Fitting a minibinder to a Phytophthora protein surface

The chemical problem at this site was to satisfy a mixed surface, where backbone groups available for hydrogen bonding lay beside aromatic, aliphatic and charged side chains. The target was a U2A'/phosphoprotein 32 family A C-terminal domain-containing protein from Phytophthora, possibly just one domain of it, and the binder had 90 residues.

Target sequence: MVAQDGSSVFTSTTITETTGEAEHEQIQEIEVIFGTFGRIGGNALDKCKNLQKLTMVNCNLEVISNLEPVGASLVHLCLSNQNITRMSGLSSLRQLRHLYLQQNRISRIEGLERFCD

Starting binder: SLHVYIGNELPKDATALRKAVAIELAQKELKKLGVKAEPKDIYEKMKKGIKLSDDVYKFEVELELDDGRKVIYEIEVDLKTKTVKQKQIN

In silico complex, binder last:
Amino acid sequence: MVAQDGSSVFTSTTITETTGEAEHEQIQEIEVIFGTFGRIGGNALDKCKNLQKLTMVNCNLEVISNLEPVGASLVHLCLSNQNITRMSGLSSLRQLRHLYLQQNRISRIEGLERFCD
Amino acid sequence: SLHVYIGNELPKDATALRKAVAIELAQKELKKLGVKAEPKDIYEKMKKGIKLSDDVYKFEVELELDDGRKVIYEIEVDLKTKTVKQKQIN
């Protein structure tokens, strides 16, 4: 899918191109710096069931969504320096221990109720 | 427990964000020199350079002038002070 403003969608193909690994269940860490994605695609992470660390920095993300497939495995999430305005889509991340959202447009802490204690 | 960073913090274990900040600082300095370099191109040059410490990156950027001459700048970015040193080395 191609976005109208020159942004694109982070997809399963993006993961293969970035990591060099076509067997996504083998991937434990994804790091993308300087991409142009407005959002994570709905099927992007479906096979990343062992993903422990997801880092997307300066990727022009506008929303946090579609992280449910990695909810049982993800420990570290970094989505710093984007265009995110709301802390949403985080409740499925049952194993999360580190959340980096610096330099976004977030005005209110929210969506962390599951992580209290 | 959950460790959350939302503001402008730059902790040492936020390595990808630290790289991105260093690249943006380098880009800003190059722009002052009249050099337009895309962040991805600066990142590729930074990967070929040296990390002098947790806070300091040193690398070279090659630029081609309109007449075909090539100039090389040595760039040193200090994340602690948010400063960039640069010098032409050829």

In the starting design, the first running best, the binder's first strand paired with the target backbone from R97 to Q102, while its first helix lay across target E31, I33, F34 and S80. Every structure and binding outcome here was a prediction from a modeled interface, with nothing measured. All mutations were in the binder.

1. The first variant combined V4I, in the first strand, with P39R, in the second helix. V4 had rested against target L99, and P39 against target F34. Carrying both, the binder was predicted to attach about as firmly as before, and neither was kept. I4 additionally reached target L112 and R39 still met F34, so the extra hydrophobic contact brought no evident gain.

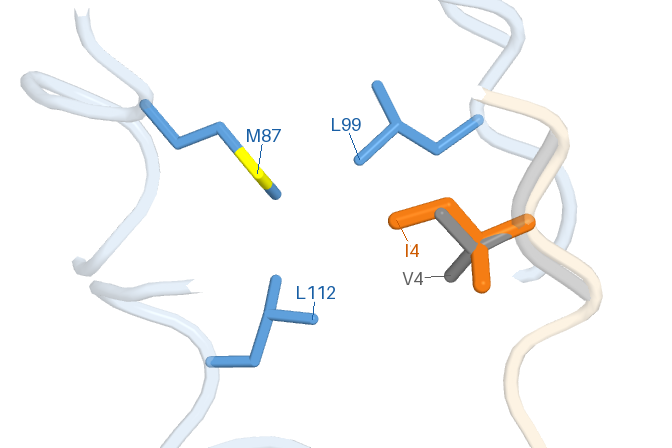
V4I is shown near target M87, L99 and L112, with the old side chain gray, the new one orange and target residues blue. Throughout, dashed lines are the polar contacts of just the one model drawn; the description keeps to bonds found in a majority of the models.

2. V4E put a carboxylate in place of the valine touching target L99. Here the mutation lowered predicted binding sharply, and it was dropped. The binder could no longer be placed reliably on the target. A likely cause was the cost of stripping water from a charge in a hydrophobic setting.

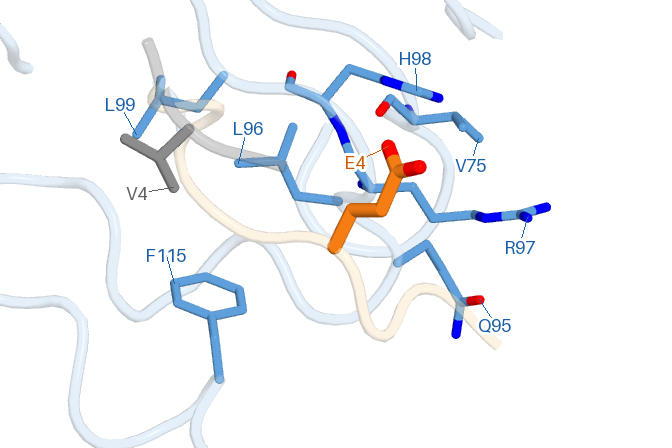
V4E is laid onto the earlier design's pose, near target L96, L99 and F115.

3. D13E lengthened a loop residue hydrogen-bonded to target Y100, and A16I enlarged a first-helix residue facing target E31 and I33. The variant behaved in the model as a compromised binder and was set aside. E13 lost the hydrogen bond, and although I16 added target T55 and V57, binder K19 lost its salt bridge to E31. Crowding may have shifted the helix, but either mutation could have been responsible.

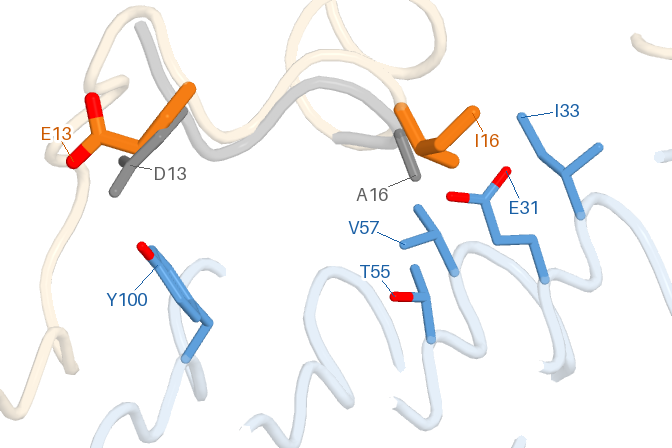
A16I and D13E appear with target E31, I33, T55, V57 and Y100.

4. E9R reversed the charge of a loop residue whose hydrogen bond to target Q102 involved the backbone. For predicted binding, the mutation was harmful, so E9 stayed. Arginine only grazed Q102, and binder I6 lost touch with target I106, suggesting that the loop had settled differently.

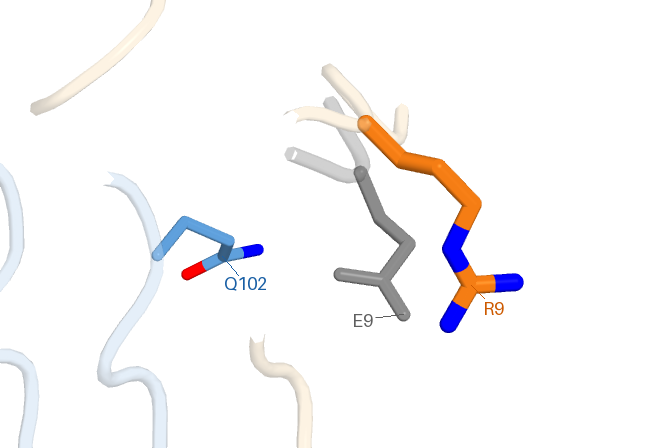
E9R is shown beside target Q102.

5. A16Q and L17Y changed neighbors in the first helix, where alanine had met target E31 and I33, and leucine target S80 and Q102. The variant was predicted to bind less strongly than the running best and was discarded. Q16 hydrogen-bonded to E31, and Y17 and binder N8 engaged target Q103. However, the binder's K19 salt bridge and G7 backbone bond to Q103 disappeared. The new contacts apparently did not repay those they displaced.

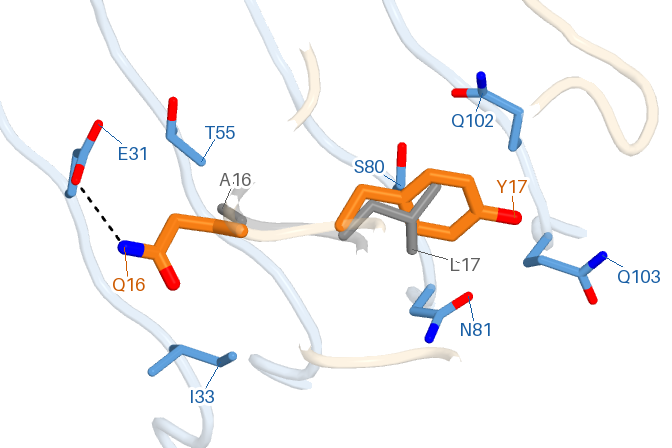
L17Y and A16Q appear with target E31, T55, S80, Q102 and Q103.

6. N8Y replaced a loop asparagine lying at the fringe of target Q102 and Q103. With this mutation, the binder was expected to attach with much the same firmness, and N8 remained. The ring lay against Q103, but contact with a flexible polar side chain probably offered little.

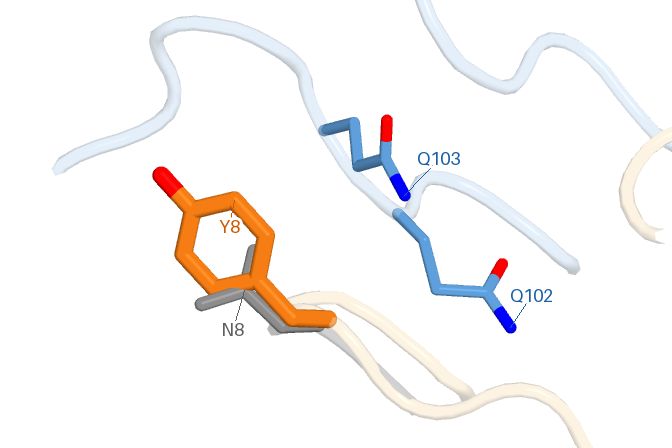
N8Y is shown beside target Q102 and Q103.

7. Y5K replaced a first-strand tyrosine that lay against target Y100 and Q102 and made backbone hydrogen bonds with target L99, L101 and Q102. Here the mutation lowered computed binding and was rejected. Lysine kept those partners, but binder E9 lost its bond to Q102 and binder A16 parted from target I33. A rigid ring may have supported the interface better than a flexible, charged chain.

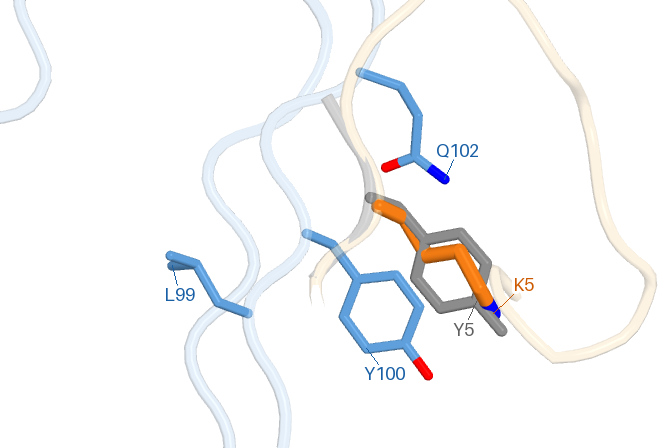
Y5K appears with target L99, Y100 and Q102.

8. A16F placed a large aromatic group where a methyl had touched target E31 and I33. The variant behaved as a severely compromised binder in the prediction and went no further. No dependable bound arrangement emerged, plausibly because the helix passed too close to the target to accommodate a ring.

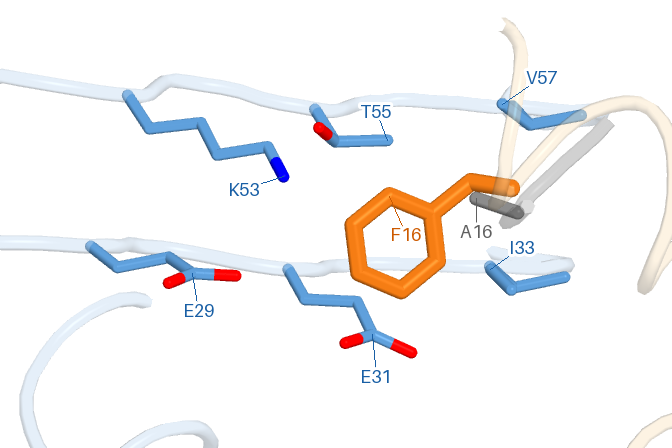
A16F is shown with target E31, I33, K53, T55 and V57.

9. A20F made the same substitution a helical turn farther along, where alanine had touched target F34. For modeled binding, it was beneficial, and this variant became the running best. F20 kept F34 and extended to target V57, N58 and N81. Filling that space seemingly outweighed the loss of binder E24's hydrogen bond to N58 and of binder I6's contacts with target M87 and I106.

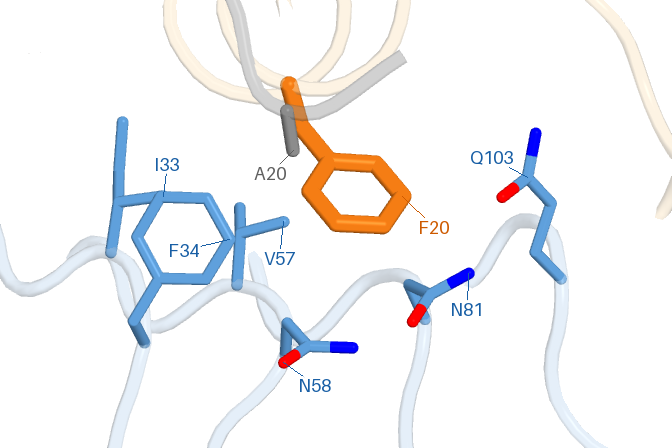
A20F appears with target F34, V57, N58 and N81.

10. V4I returned alongside E9V, altering the valine on target L99 and the glutamate bonded to target Q102. The variant was predicted to bind more weakly than the running best, and neither mutation was retained. I4 again reached target L112, while V9 leaned on Q102 and preserved the backbone bond. These contacts did not explain the decline, though the earlier variants made loss of the glutamate the likelier cause.

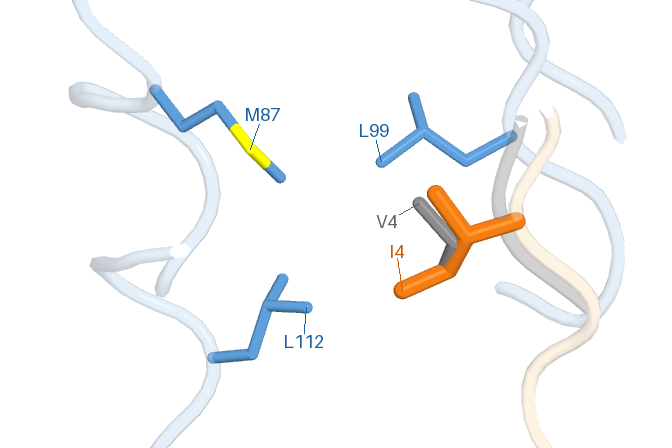
V4I is shown with target M87, L99 and L112.

11. L17Q made the residue on target S80 and Q102 polar, while F20A removed the ring spanning target F34, V57, N58 and N81. Carrying the pair, the binder was expected to attach far less firmly, so the running best stood. Q17 hydrogen-bonded to S80 and touched V57, but A20 retained only F34. Emptying the ring's space probably contributed, although the glutamine's share could not be separated.

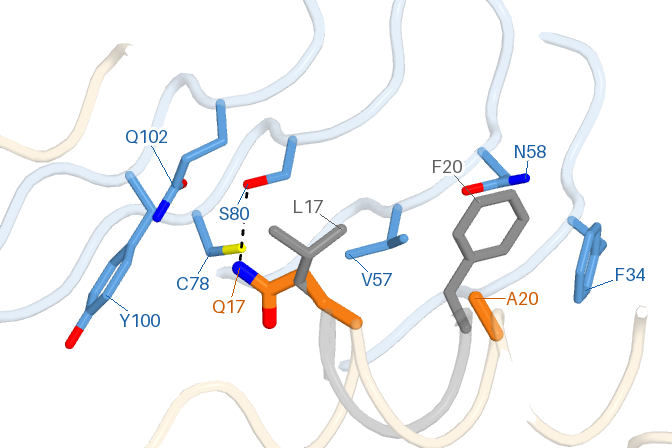
F20A and L17Q appear with target F34, V57, N58, S80 and Q102.

12. E9K put lysine at the loop position bonded to target Q102. Here the mutation greatly lowered predicted binding and was dropped. Like arginine, lysine lost the bond and scarcely reached Q102, while binder I6 regained target M87. The contacts hardly accounted for so large an effect, but the variants together suggested that negative charge mattered at position 9.

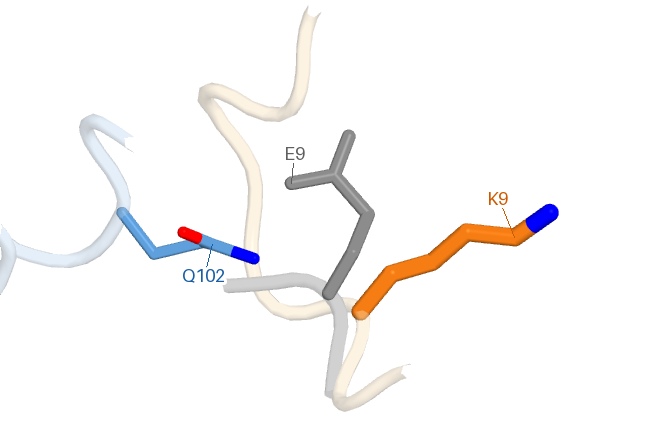
E9K is shown beside target Q102.

13. A16G removed the methyl facing target E31 and I33. The variant behaved as an improved binder in the model and became the running best. Glycine itself made little contact, but binder T15 gained a hydrogen bond to target K53, and binder V4 and I6 reached target I109 and I106, respectively. Glycine usually costs helix stability, so a closer fit may have compensated, consistent with the setbacks in every variant with a larger residue here.

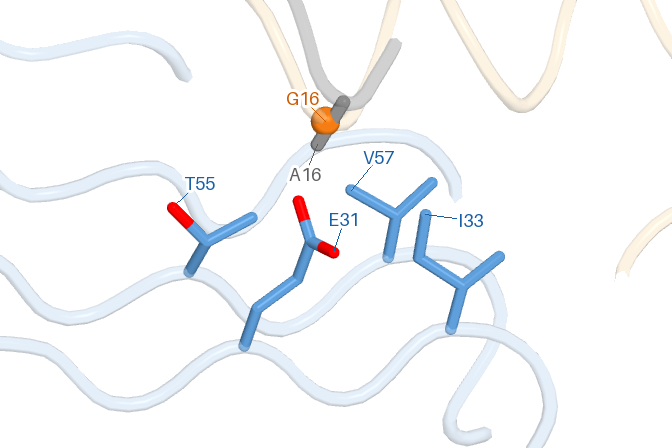
A16G appears with target E31, I33, T55 and V57.

14. V4A trimmed the strand valine, which by then touched target L99, I109 and L112. For predicted binding, the mutation was essentially inconsequential, and valine stayed. Alanine held only L99, and binder I6 lost target I106 and R108. These outer contacts seemed dispensable as long as position 4 remained nonpolar.

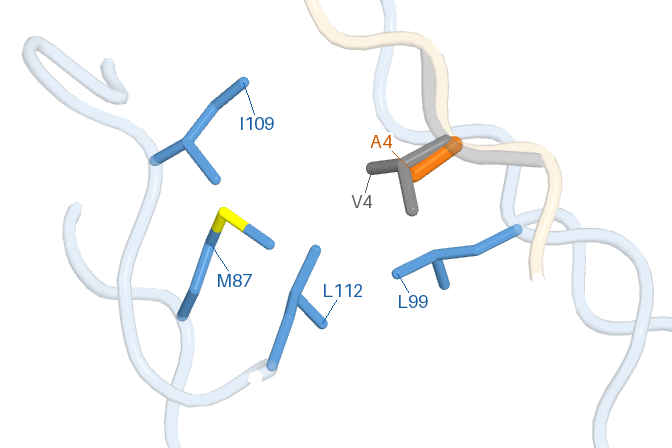
V4A is shown with target M87, L99, I109 and L112.

15. F20Y added a hydroxyl to the ring lying on target F34, V57, N58 and N81. The variant was computed to bind about as strongly as the running best, which kept F20. Tyrosine preserved those contacts, added target I33 and hydrogen-bonded to N81. That bond may merely have repaid the hydroxyl's lost interactions with water.

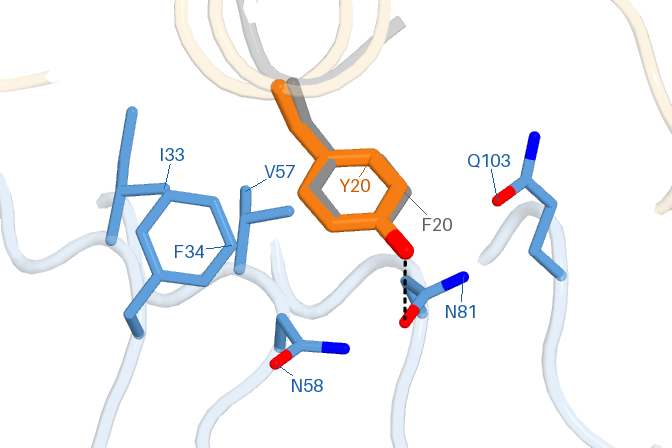
F20Y appears with target I33, F34, V57, N58 and N81.

16. H3I changed a first-strand histidine that touched target H98 and paired its backbone with target R97 and L99. Carrying isoleucine, the binder was predicted to hold on about equally well, and the mutation was not adopted. Those contacts all persisted, although binder V4 lost target I109 and L112. Isoleucine suits strands, and the pairing evidently did not require histidine.

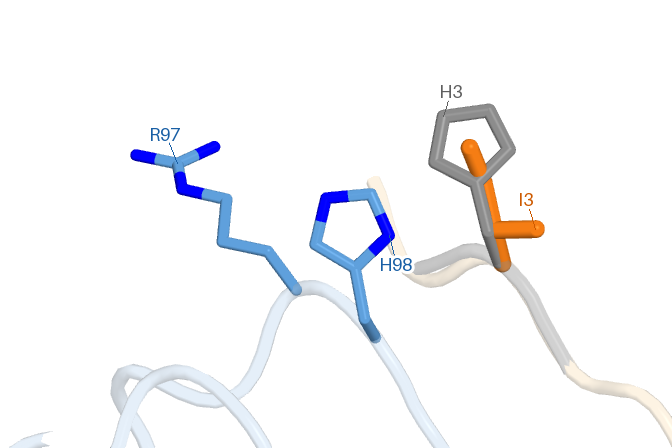
H3I is shown beside target R97 and H98.

17. I6W enlarged a loop residue lying among target L101, I106, R108 and I109, and P39I replaced the proline on target F34. Here the mutations lowered modeled binding, and both were discarded. W6 traded R108 for target M87, while I39 nearly lost F34. Binder Y5 and D13 gained hydrogen bonds to target H98 and K53, but binder V4 and Y5 gave up other contacts. Either the bulky indole or the loss of proline could have disturbed the fit.

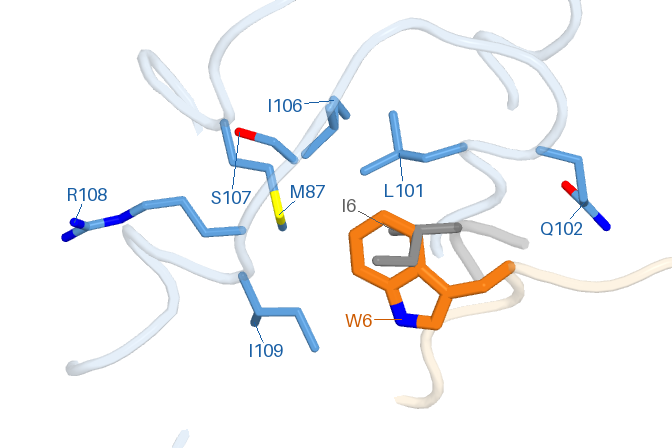
I6W appears with target M87, L101, I106, R108 and I109.

18. S1A removed the hydroxyl from the binder's first residue, which only brushed target R97. In the prediction, the variant behaved as a binder roughly equivalent to the running best, and serine remained. Alanine was just as peripheral, so this terminal side chain probably contributed little.

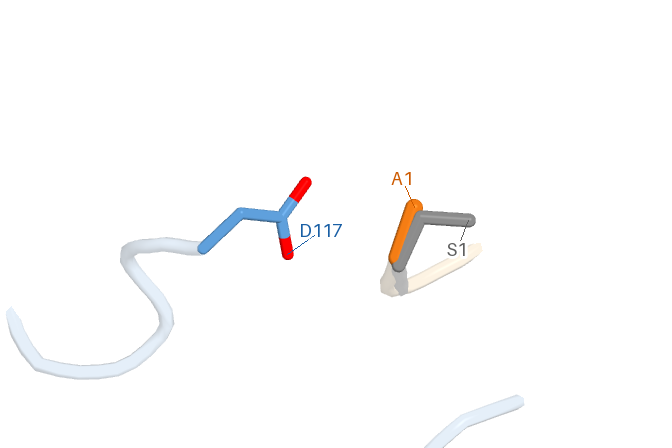
S1A is shown with target D117.

19. H3E replaced the strand histidine touching target H98, and L17F replaced the helix leucine on target S80 and Q102. For predicted binding, the pair was beneficial, and both were carried forward. E3 kept the backbone pairing and hydrogen-bonded to target H98 and Y100, while F17 extended to target Q103. Binder S1 and N8 gained bonds to target D117 and Q103, although binder Y5 lost its backbone bond with Q102. Polar complementarity, broader ring contact or both may have helped; neither mutation was tested alone.

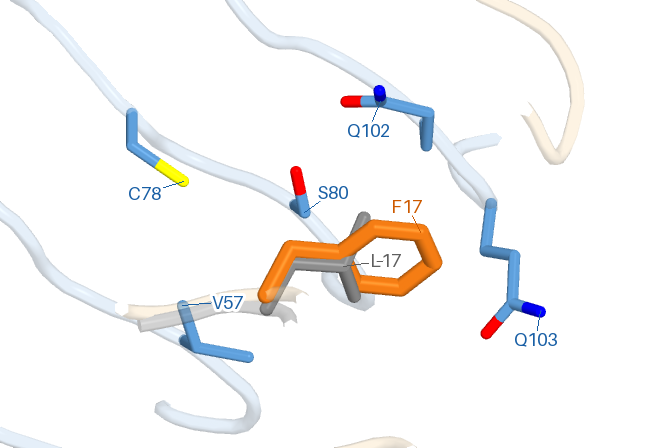
L17F appears with target V57, C78, S80, Q102 and Q103.

That variant was the best overall, carrying H3E, A16G, L17F and A20F. It was predicted to bind far better than the starting design, and its interface was modeled with confidence.

Final binder: SLEVYIGNELPKDATGFRKFVAIELAQKELKKLGVKAEPKDIYEKMKKGIKLSDDVYKFEVELELDDGRKVIYEIEVDLKTKTVKQKQIN

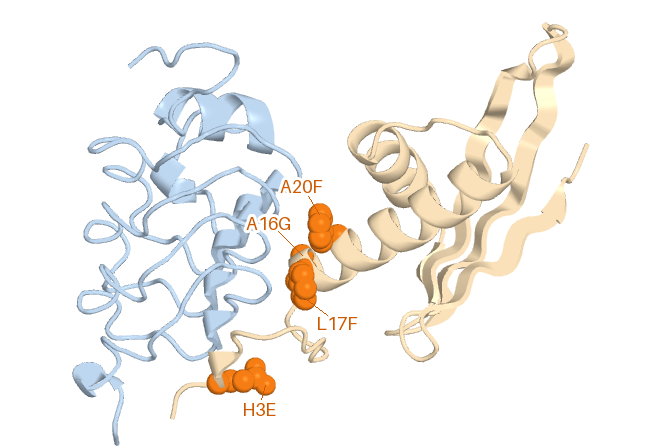
The whole final complex is shown with the target pale blue, the binder pale orange and the side chains that differ from the start as orange spheres.

The predictions favored a binder strand paired with the target backbone at R97, L99 and L101. Along it, they favored a small or medium nonpolar residue at position 4, tyrosine over lysine at 5, and glutamate at 9 in the following loop. Glutamate at 3, facing target H98 and Y100, was favored together with phenylalanine at 17, facing target S80, Q102 and Q103.

On the binder's helix, the predictions favored glycine at 16, over target E31 and I33, and phenylalanine or tyrosine at 20, beside target F34, with binder K19's salt bridge to E31 intact. They argued against bulk at 16, a carboxylate at 4 and positive charge at 9, and they gave no reason to add contacts for their own sake.